Binding the protein-export protein SecB with a minibinder

The target is SecB from Ignatzschineria, a bacterial chaperone that keeps proteins unfolded for export. Its site consists of an exposed β-strand, neighbouring loops and nearby helices. The binder, 63 residues long, lays its first strand alongside the target's strand through backbone hydrogen bonds.

Target sequence: MSETNQTNEVNQENQASFDILRIYTKNVSLESPSTPEIFKMEVQPEIQIQLSNEEREIEPGIHEVALKVTVTAKSEDKIMFIAEVEQAGLFQLVNFPAEQLQAIRGGYCPNILYPYARQSLDNLISKGGFPPVILSPINFEAVYAERQAQMRADAENMDA

Starting binder: SNYRNYLLLERGGKFKVFVPLPVDEDDTEEEIEELIEEISEAFEEAEDKEEFEEMAEEILASR

The two are predicted to dock like this:
Amino acid sequence: MSETNQTNEVNQENQASFDILRIYTKNVSLESPSTPEIFKMEVQPEIQIQLSNEEREIEPGIHEVALKVTVTAKSEDKIMFIAEVEQAGLFQLVNFPAEQLQAIRGGYCPNILYPYARQSLDNLISKGGFPPVILSPINFEAVYAERQAQMRADAENMDA
Amino acid sequence: SNYRNYLLLERGGKFKVFVPLPVDEDDTEEEIEELIEEISEAFEEAEDKEEFEEMAEEILASR
């Protein structure tokens, strides 16, 4: 009847584990180069949103994931504002297979960070005296998966 | 890669688009801005999302 003790120890050491250790803002900026004259323009602005995320392992099993969101609003070729937030988190990711680890860092973690970044951007844009910009929902997991599928397709076409 | 870059374009009364950008840490901000301008011009010209996607694929492929 000794099977039970060894099974318990092995199962604990092999368990995948995900934890959020900290969520923090790394950078916040707002530029409004055409104020106050831009407030007289009554044209619907064009909204451009650039997003980027980076991941790095700072200690074994501890990863920083940072999502940078830059909102640029233009009216008749003049910049109304540029609002940028870099939102980050420390995540403990233990015992994941490499493919799963990359999907968590590249998709799941940005999904967690995006609402924090959205709230910060709403605040910045309001402080600039501008009407709110409603950021569209983004499923970073789906985007990650689609990009990985495209990269596999491109690699197969090269016949490596 | 540990770096990913995306572009989302919205204009009231028009469709919205989401474009993964094929850039990395070695691309300069000027190069990225030029790419974004090309894609933005395609967004202004396209009548629907399908036409935009065709134009964007051509822009990205020429890179």

All structures and binding outcomes here are computed predictions, and none comes from an experiment. Each mutant is built from and compared with the reference, the best design so far, which is initially the starting binder. Substitutions are always in the binder, and residues belong to the binder unless assigned to the target.

1. Tyr6→Ile/Leu8→Ile changes the pairing strand, where Tyr6 touches target Leu51, Phe140 and Val143, and Leu8 touches target Ile49. Predicted affinity worsens. Ile8 adds target Leu51 and Ile138, but Ile6 loses target Phe140, and Asn2 loses a backbone hydrogen bond to target Glu55. Removing the ring may leave the hydrophobic patch underfilled.

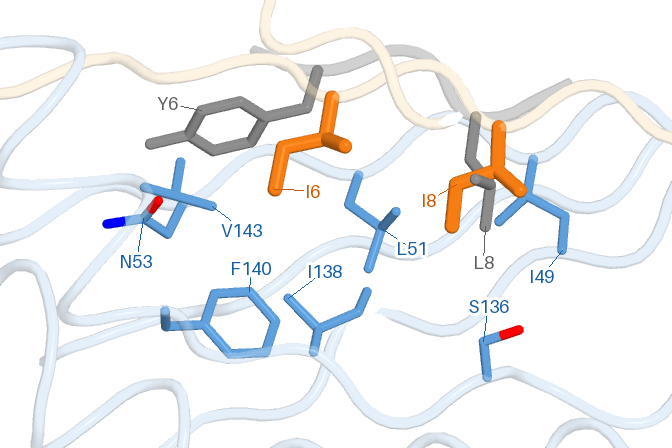
Tyr6→Ile/Leu8→Ile near target Ile49, Leu51 and Phe140, with old side chains gray, new ones orange and target residues blue. Dashes in these pictures mark polar contacts in a single prediction; the text follows the consensus of the predictions, so the two can differ.

2. In Tyr3→Ile/Tyr6→Trp/Arg11→Ala, Tyr3 starts against target Ser52 and Glu54, Tyr6 on the hydrophobic patch, and Arg11 against target Glu46. Following these substitutions, the binder is expected to bind less tightly. Trp6 adds target Ser52 and Asn53, while Ile3 leaves target Ser52 and Asn5 loses its hydrogen bond to target Gln50. The bulkier ring may disturb its neighbours.

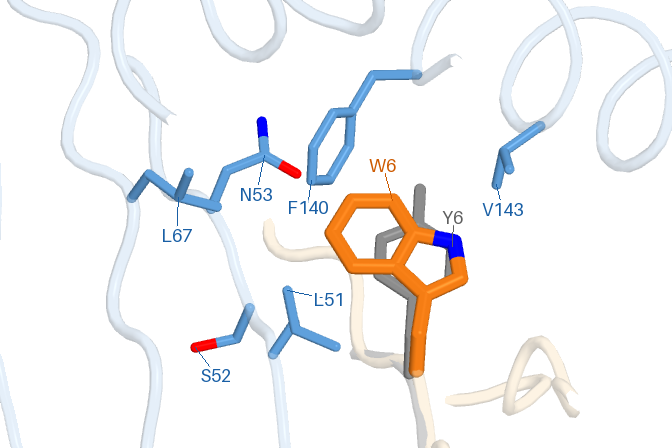
Tyr6→Trp among target Leu51, Asn53, Phe140 and Val143.

3. Asn5→Thr/Pro20→Glu replaces an asparagine hydrogen-bonded to target Gln50 and a second-strand proline with no lasting target contact. Introducing the pair leaves predicted affinity about the same. Thr5 touches target Gln50 without the hydrogen bond, and Glu20 forms a salt bridge with target Arg147. The gain and loss may cancel, and neither substitution is kept.

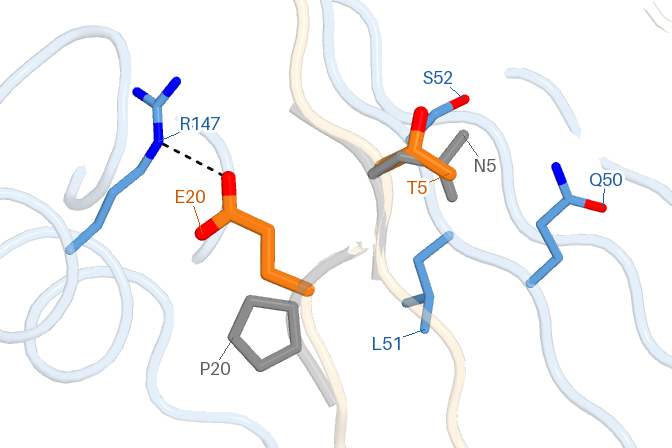
Asn5→Thr/Pro20→Glu with target Gln50, Ser52 and Arg147.

4. Arg4→Tyr/Tyr6→Ile/Leu8→Ile repeats mutant 1 and also replaces Arg4, which pairs with target Glu55 and rests on target Tyr144. Computed binding essentially does not move, so the reference stays. Tyr4 contacts target Asn53, Phe140 and Val143 and hydrogen-bonds to the backbone of target Gly106. As the only difference from mutant 1, it accounts for the recovery, probably by restoring a ring to the patch.

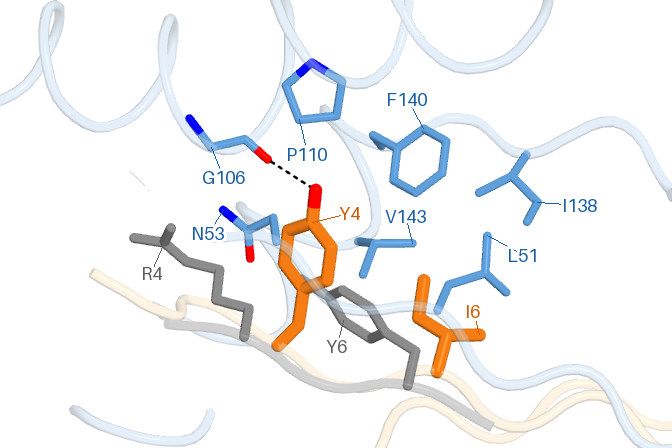
Arg4→Tyr/Tyr6→Ile beside target Gly106, Phe140 and Val143.

5. Arg4→Glu/Leu7→Ile/Glu44→Asp alters the arginine paired with target Glu55, a leucine on target Gln48, and a helix glutamate near target Glu46. The predicted effect is unfavorable. No reliable bound arrangement emerges, so contacts cannot explain it, although Glu4 could plausibly repel target Glu55.

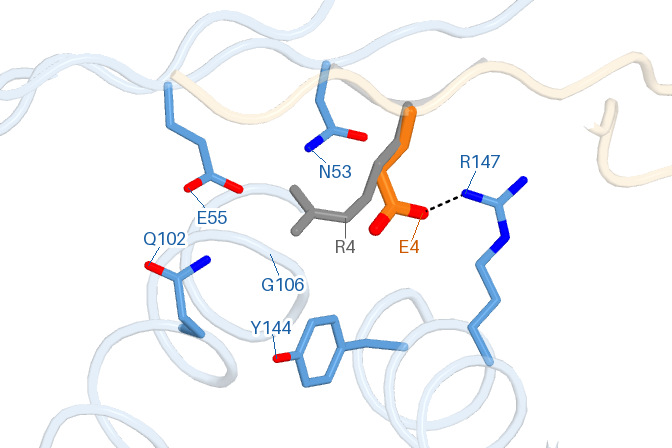
Arg4→Glu with target Asn53, Glu55 and Tyr144.

6. In Leu8→Ile/Glu10→Gln/Glu25→Arg, Leu8 starts on target Ile49, Glu10 pairs by its backbone with target Ile47, and loop residue Glu25 has no regular target partner. Predicted affinity improves, and this becomes the reference. Ile8 adds target Leu51 and Ile138, Gln10 lies against target Ile47, and Arg25 forms a salt bridge with target Glu54. Fuller packing and better charge matching may both contribute.

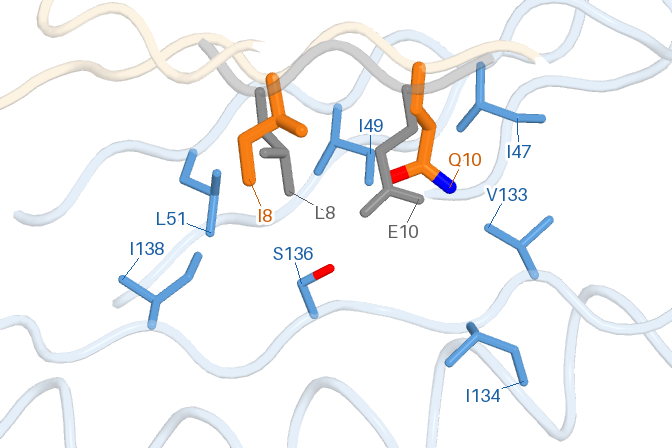
Leu8→Ile/Glu10→Gln near target Ile47, Ile49, Leu51 and Ile138.

7. Arg4→Tyr/Tyr6→Ile/Gly12→Pro/Glu44→Arg revisits Arg4, paired with target Glu55, and Tyr6 on the patch. Gly12 grazes target Gln44 and Pro45, and Glu44 faces target Glu46. With these changes, the binder is expected to bind more tightly, and all are carried forward. Tyr4 sits as in mutant 4, Ile6 touches target Leu51 and Val143, and Pro12 meets target Gln44. Arg44 forms a salt bridge with target Glu46, probably turning repulsion into attraction, though its share is not isolated.

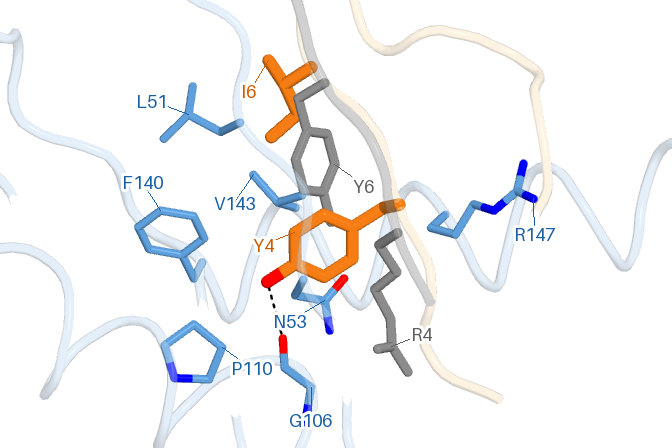
Arg4→Tyr/Tyr6→Ile among target Leu51, Asn53, Gly106 and Phe140.

8. Asn5→Arg/Glu33→Gln changes the strand residue hydrogen-bonded to target Gln50 and a helix residue without stable target contact. Introducing them increases predicted affinity, giving a new reference. Arg5 keeps the bond and adds target Ser52, Gln33 brushes target Gln50, and Phe18 gains target Val143, although Glu37 loses its salt bridge to target Lys74. A less negative binder may suit this acidic strand.

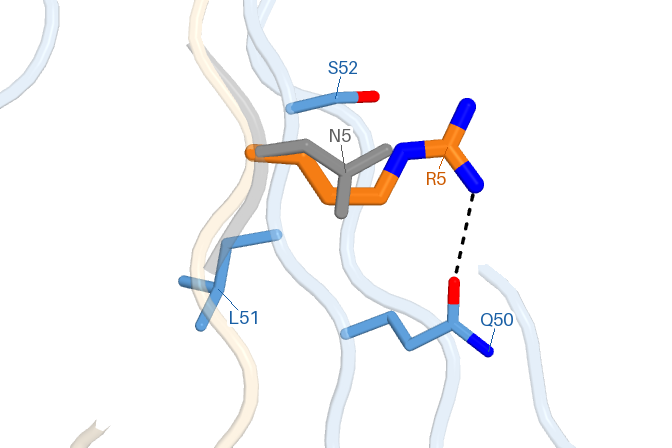
Asn5→Arg beside target Gln50, Leu51 and Ser52.

9. Leu7→Ile/Gln10→Glu/Ile36→Ser replaces residues resting on target Gln48, Ile47 and Gln50, respectively. This pushes computed binding sharply downward. Ile7 shifts to target Gln50, Glu10 keeps the same contacts, and Ser36 scarcely reaches target Gln50. Lost support from the binder's helix and the restored negative charge are both plausible causes.

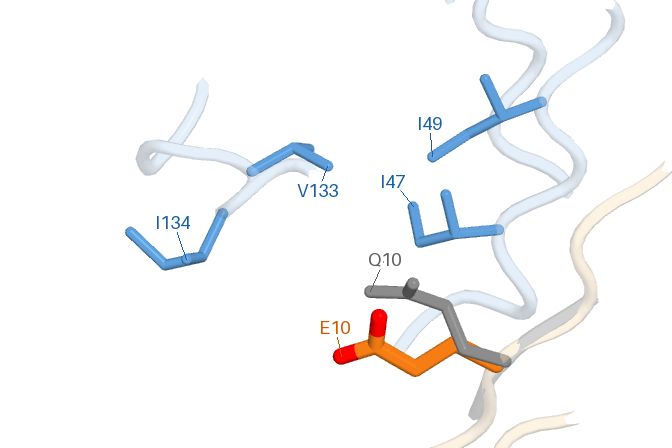
Gln10→Glu near target Ile47, Val133 and Ile134.

10. In Arg5→Glu/Ile6→Tyr/Ile8→Leu/Arg44→Glu, the arginines start bonded to target Gln50 and Glu46, and both isoleucines touch target Leu51. The predicted effect is strongly unfavorable. Glu5 and Tyr6 retain the old contacts, but Leu8 trades target Leu51 for target Ser136, and Glu44 again faces target Glu46. Two charge reversals beside an acidic strand are a likely cost.

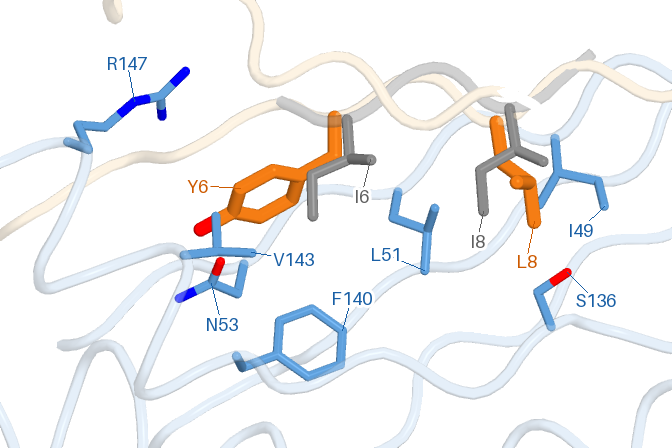
Ile6→Tyr/Ile8→Leu with target Ile49, Leu51, Ser136 and Phe140.

11. Tyr4→Asn/Lys16→Phe/Pro22→Ile/Arg25→Pro changes the ring on the patch and three loop residues: Lys16 hydrogen-bonds to target Ser136, Pro22 grazes target Arg147, and Arg25 pairs with target Glu54. Predicted affinity worsens greatly. Asn4 and Ile22 lie against target Arg147, Phe16 touches target Ser136 without a hydrogen bond, and Pro25 is disengaged. Losing the ring's packing along with these polar links probably explains the fall.

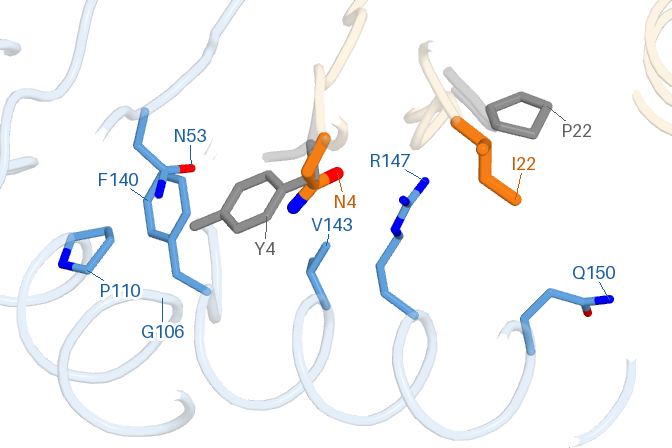
Tyr4→Asn/Pro22→Ile near target Phe140, Val143 and Arg147.

12. Ser40→Ala/Leu60→Phe concerns the binder's helices, where Ser40 skims target Glu46 and Gln48 and Leu60 has no persistent target contact. Afterwards, the binder is expected to bind about as tightly as the reference, which stays. Ala40 only skims target Glu46 and Phe60 finds no partner, suggesting that both positions are peripheral.

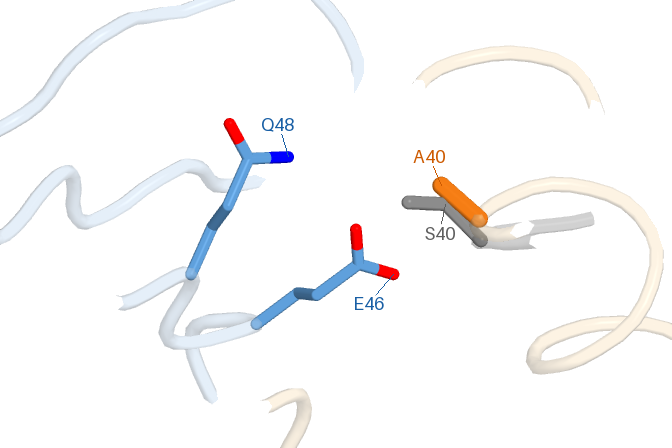
Ser40→Ala beside target Glu46 and Gln48.

13. Leu9→Lys/Gln10→Pro/Ser40→Asp replaces a leucine on target Gln48, a glutamine backbone-paired with target Ile47, and the serine skimming target Glu46. Introducing these greatly decreases predicted affinity. The complex cannot be modelled with confidence. Proline lacks the amide hydrogen used in strand pairing and is a natural suspect, but the new charges may also matter.

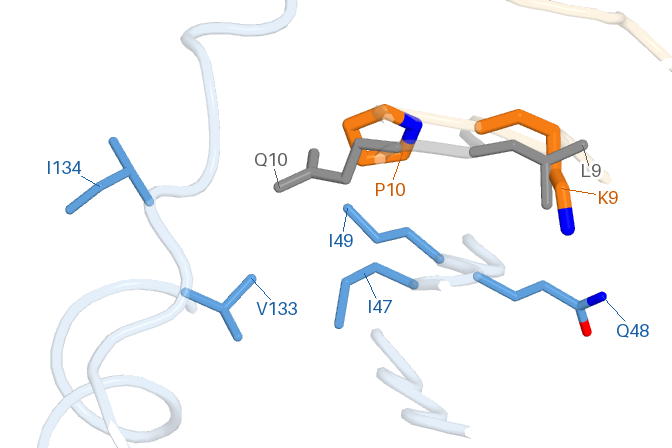
Leu9→Lys/Gln10→Pro with target Ile47, Gln48 and Ile49.

14. In Leu21→Met/Pro22→Glu/Arg44→Glu, Leu21 has no regular target partner, Pro22 grazes target Arg147, and Arg44 pairs with target Glu46. The combination drives computed binding far down. Met21 remains unengaged, Glu22 brushes target Met151, and Asn2 loses bonds to target Asn53 and Glu55. As in mutant 10, Glu44 replaces a salt bridge with like charges, the likeliest cause.

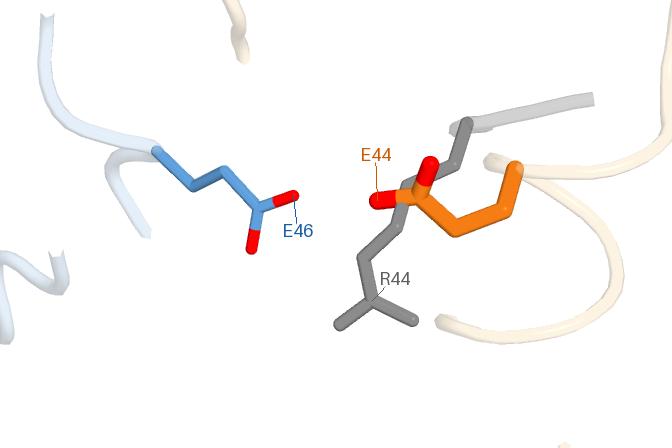
Arg44→Glu beside target Glu46.

15. Leu7→Phe/Ser40→Ala/Asp48→Ser changes the leucine on target Gln48, the serine skimming that same residue, and a loop aspartate without lasting target contact. The predicted effect is favorable, and this becomes the reference. Phe7 spans target Gln48 and Gln50, and Leu9 gains target Glu46, while Ala40 and Ser48 add no contacts. A flat ring can cover glutamine side chains well, though removing a negative charge may also help.

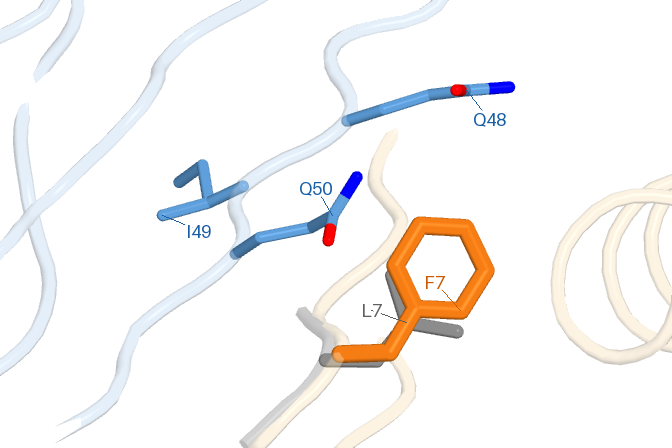
Leu7→Phe with target Gln48, Ile49 and Gln50.

16. In Ile6→Val/Gln10→Arg/Glu29→Gln/Glu37→Asn, Ile6 starts on target Leu51 and Val143, and Gln10 on target Ile47. Glu29 is unengaged and Glu37 grazes target Lys74. Predicted affinity worsens. Val6 no longer reaches target Val143, Arg10 adds a hydrogen bond to the backbone of target Ile134, and neither new helix residue engages. Lost packing may outweigh the new bond, and extra positive charge is evidently not sufficient.

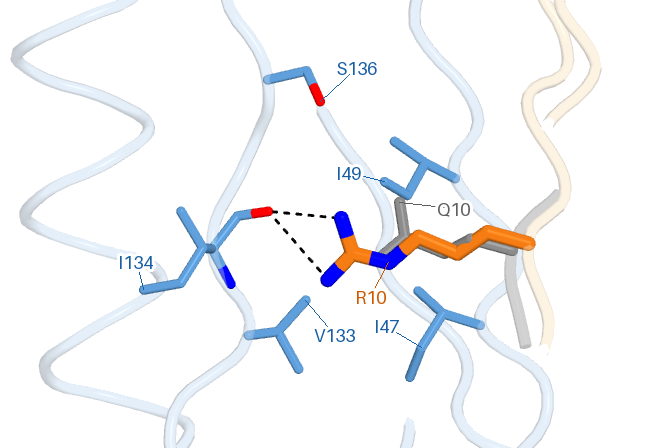
Gln10→Arg near target Ile47, Val133 and Ile134.

17. Gln10→Asn/Glu37→Ala/Arg44→Gln alters the residues lying on target Ile47, grazing target Lys74 and pairing with target Glu46, respectively. Following this change, the binder is expected to bind much less tightly. Asn10 keeps its backbone bond but loses the packing, and the other two make no lasting contact. Even without a repelling charge, giving up the salt bridge may be costly, as may shortening residue 10.

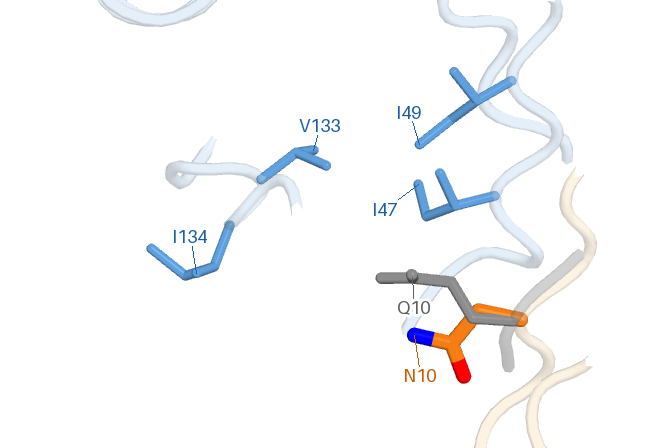
Gln10→Asn beside target Ile47 and Ile49.

18. In Tyr3→Arg/Phe7→Tyr/Arg25→Val/Arg44→Val, Tyr3 starts on target Ser52, Phe7 covers target Gln48 and Gln50, and the arginines pair with target Glu54 and Glu46. Introducing the set greatly lowers predicted affinity. Arg3 takes over target Glu54 and Tyr7 adds a hydrogen bond to target Gln48, but both valines disengage and Asn2 loses bonds to target Asn53 and Gln102. The loss of Arg44 is again a likely contributor.

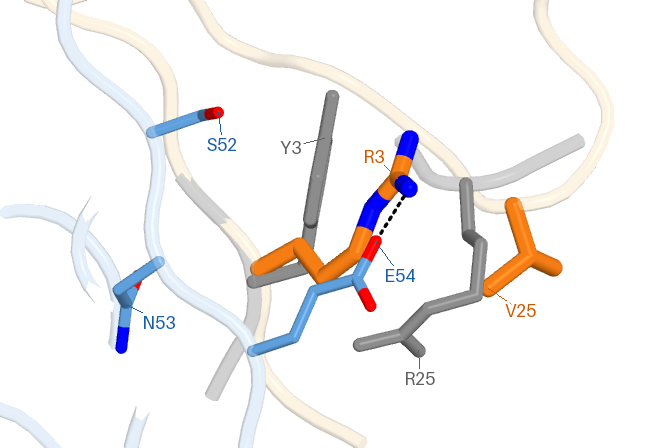
Tyr3→Arg/Arg25→Val with target Ser52, Asn53 and Glu54.

19. Ile6→Tyr/Phe7→Leu/Leu9→Ile changes Ile6 on target Leu51 and Val143, Phe7 on target Gln48 and Gln50, and Leu9 on target Glu46 and Gln48. This moves computed binding downward. Tyr6 and Ile9 keep those partners, whereas Leu7 makes only glancing contact and Asn2 again loses its bonds to target Asn53 and Gln102. The result fits a preference for a ring at position 7 without isolating it.

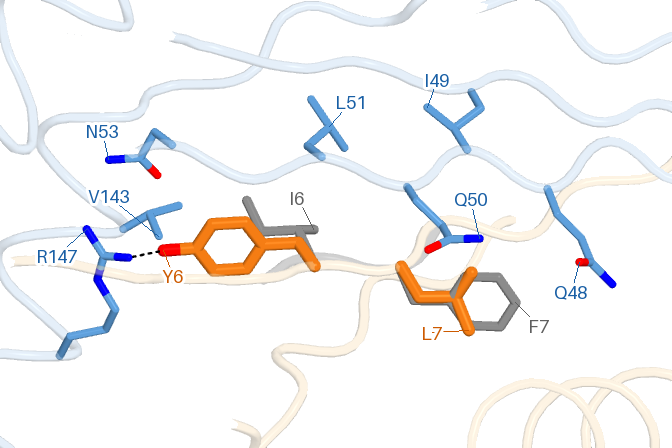
Ile6→Tyr/Phe7→Leu near target Gln48, Gln50, Leu51 and Val143.

The best design overall is mutant 15, which accumulates the substitutions of mutants 6, 7, 8 and 15. It is predicted to bind far better than the starting binder, and its interface is modelled with confidence.

Final binder: SNYYRIFILQRPGKFKVFVPLPVDRDDTEEEIQELIEEIAEAFREAESKEEFEEMAEEILASR

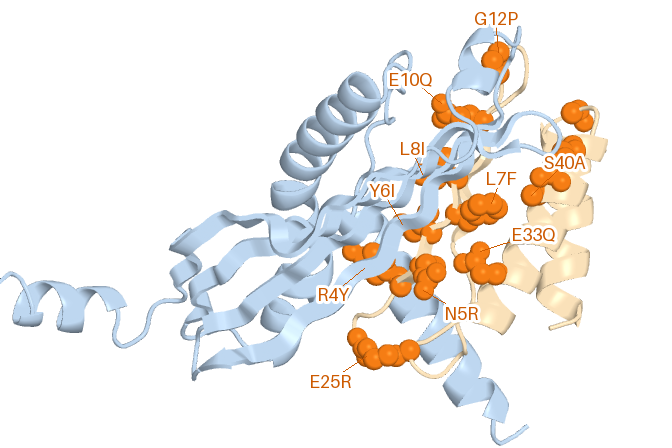
The whole final complex, with the target pale blue, the binder pale orange and side chains that differ from the start as orange spheres.

The predictions favor a binder whose strand pairs through the backbone of positions 6, 8 and 10 with target Leu51, Ile49 and Ile47. On one face, they favor Tyr4 reaching target Phe140, Val143 and Gly106, isoleucines at 6 and 8, and Gln10, which is long enough to lie on target Ile47. Ile6 appears to suit the patch when Tyr4 accompanies it. On the other face, they favor a long hydrogen-bond donor at 5, an aromatic ring at 7 and an aliphatic side chain at 9, with Ile36 supporting target Gln50 from the helix.

Around the strand, the favored design places Arg25 against target Glu54 and Arg44 against target Glu46, and every mutant that gives up Arg44 is predicted to bind far less well. Asn2 and Lys16 supply hydrogen bonds, and Phe18 covers target Ile138 and Val143. Because substitutions come in groups, most single-position preferences remain inferences. With that caution, the predictions argue against acidic residues facing the target's glutamates, proline within the pairing strand, and smaller side chains at positions 4, 6, 7, 10 and 36.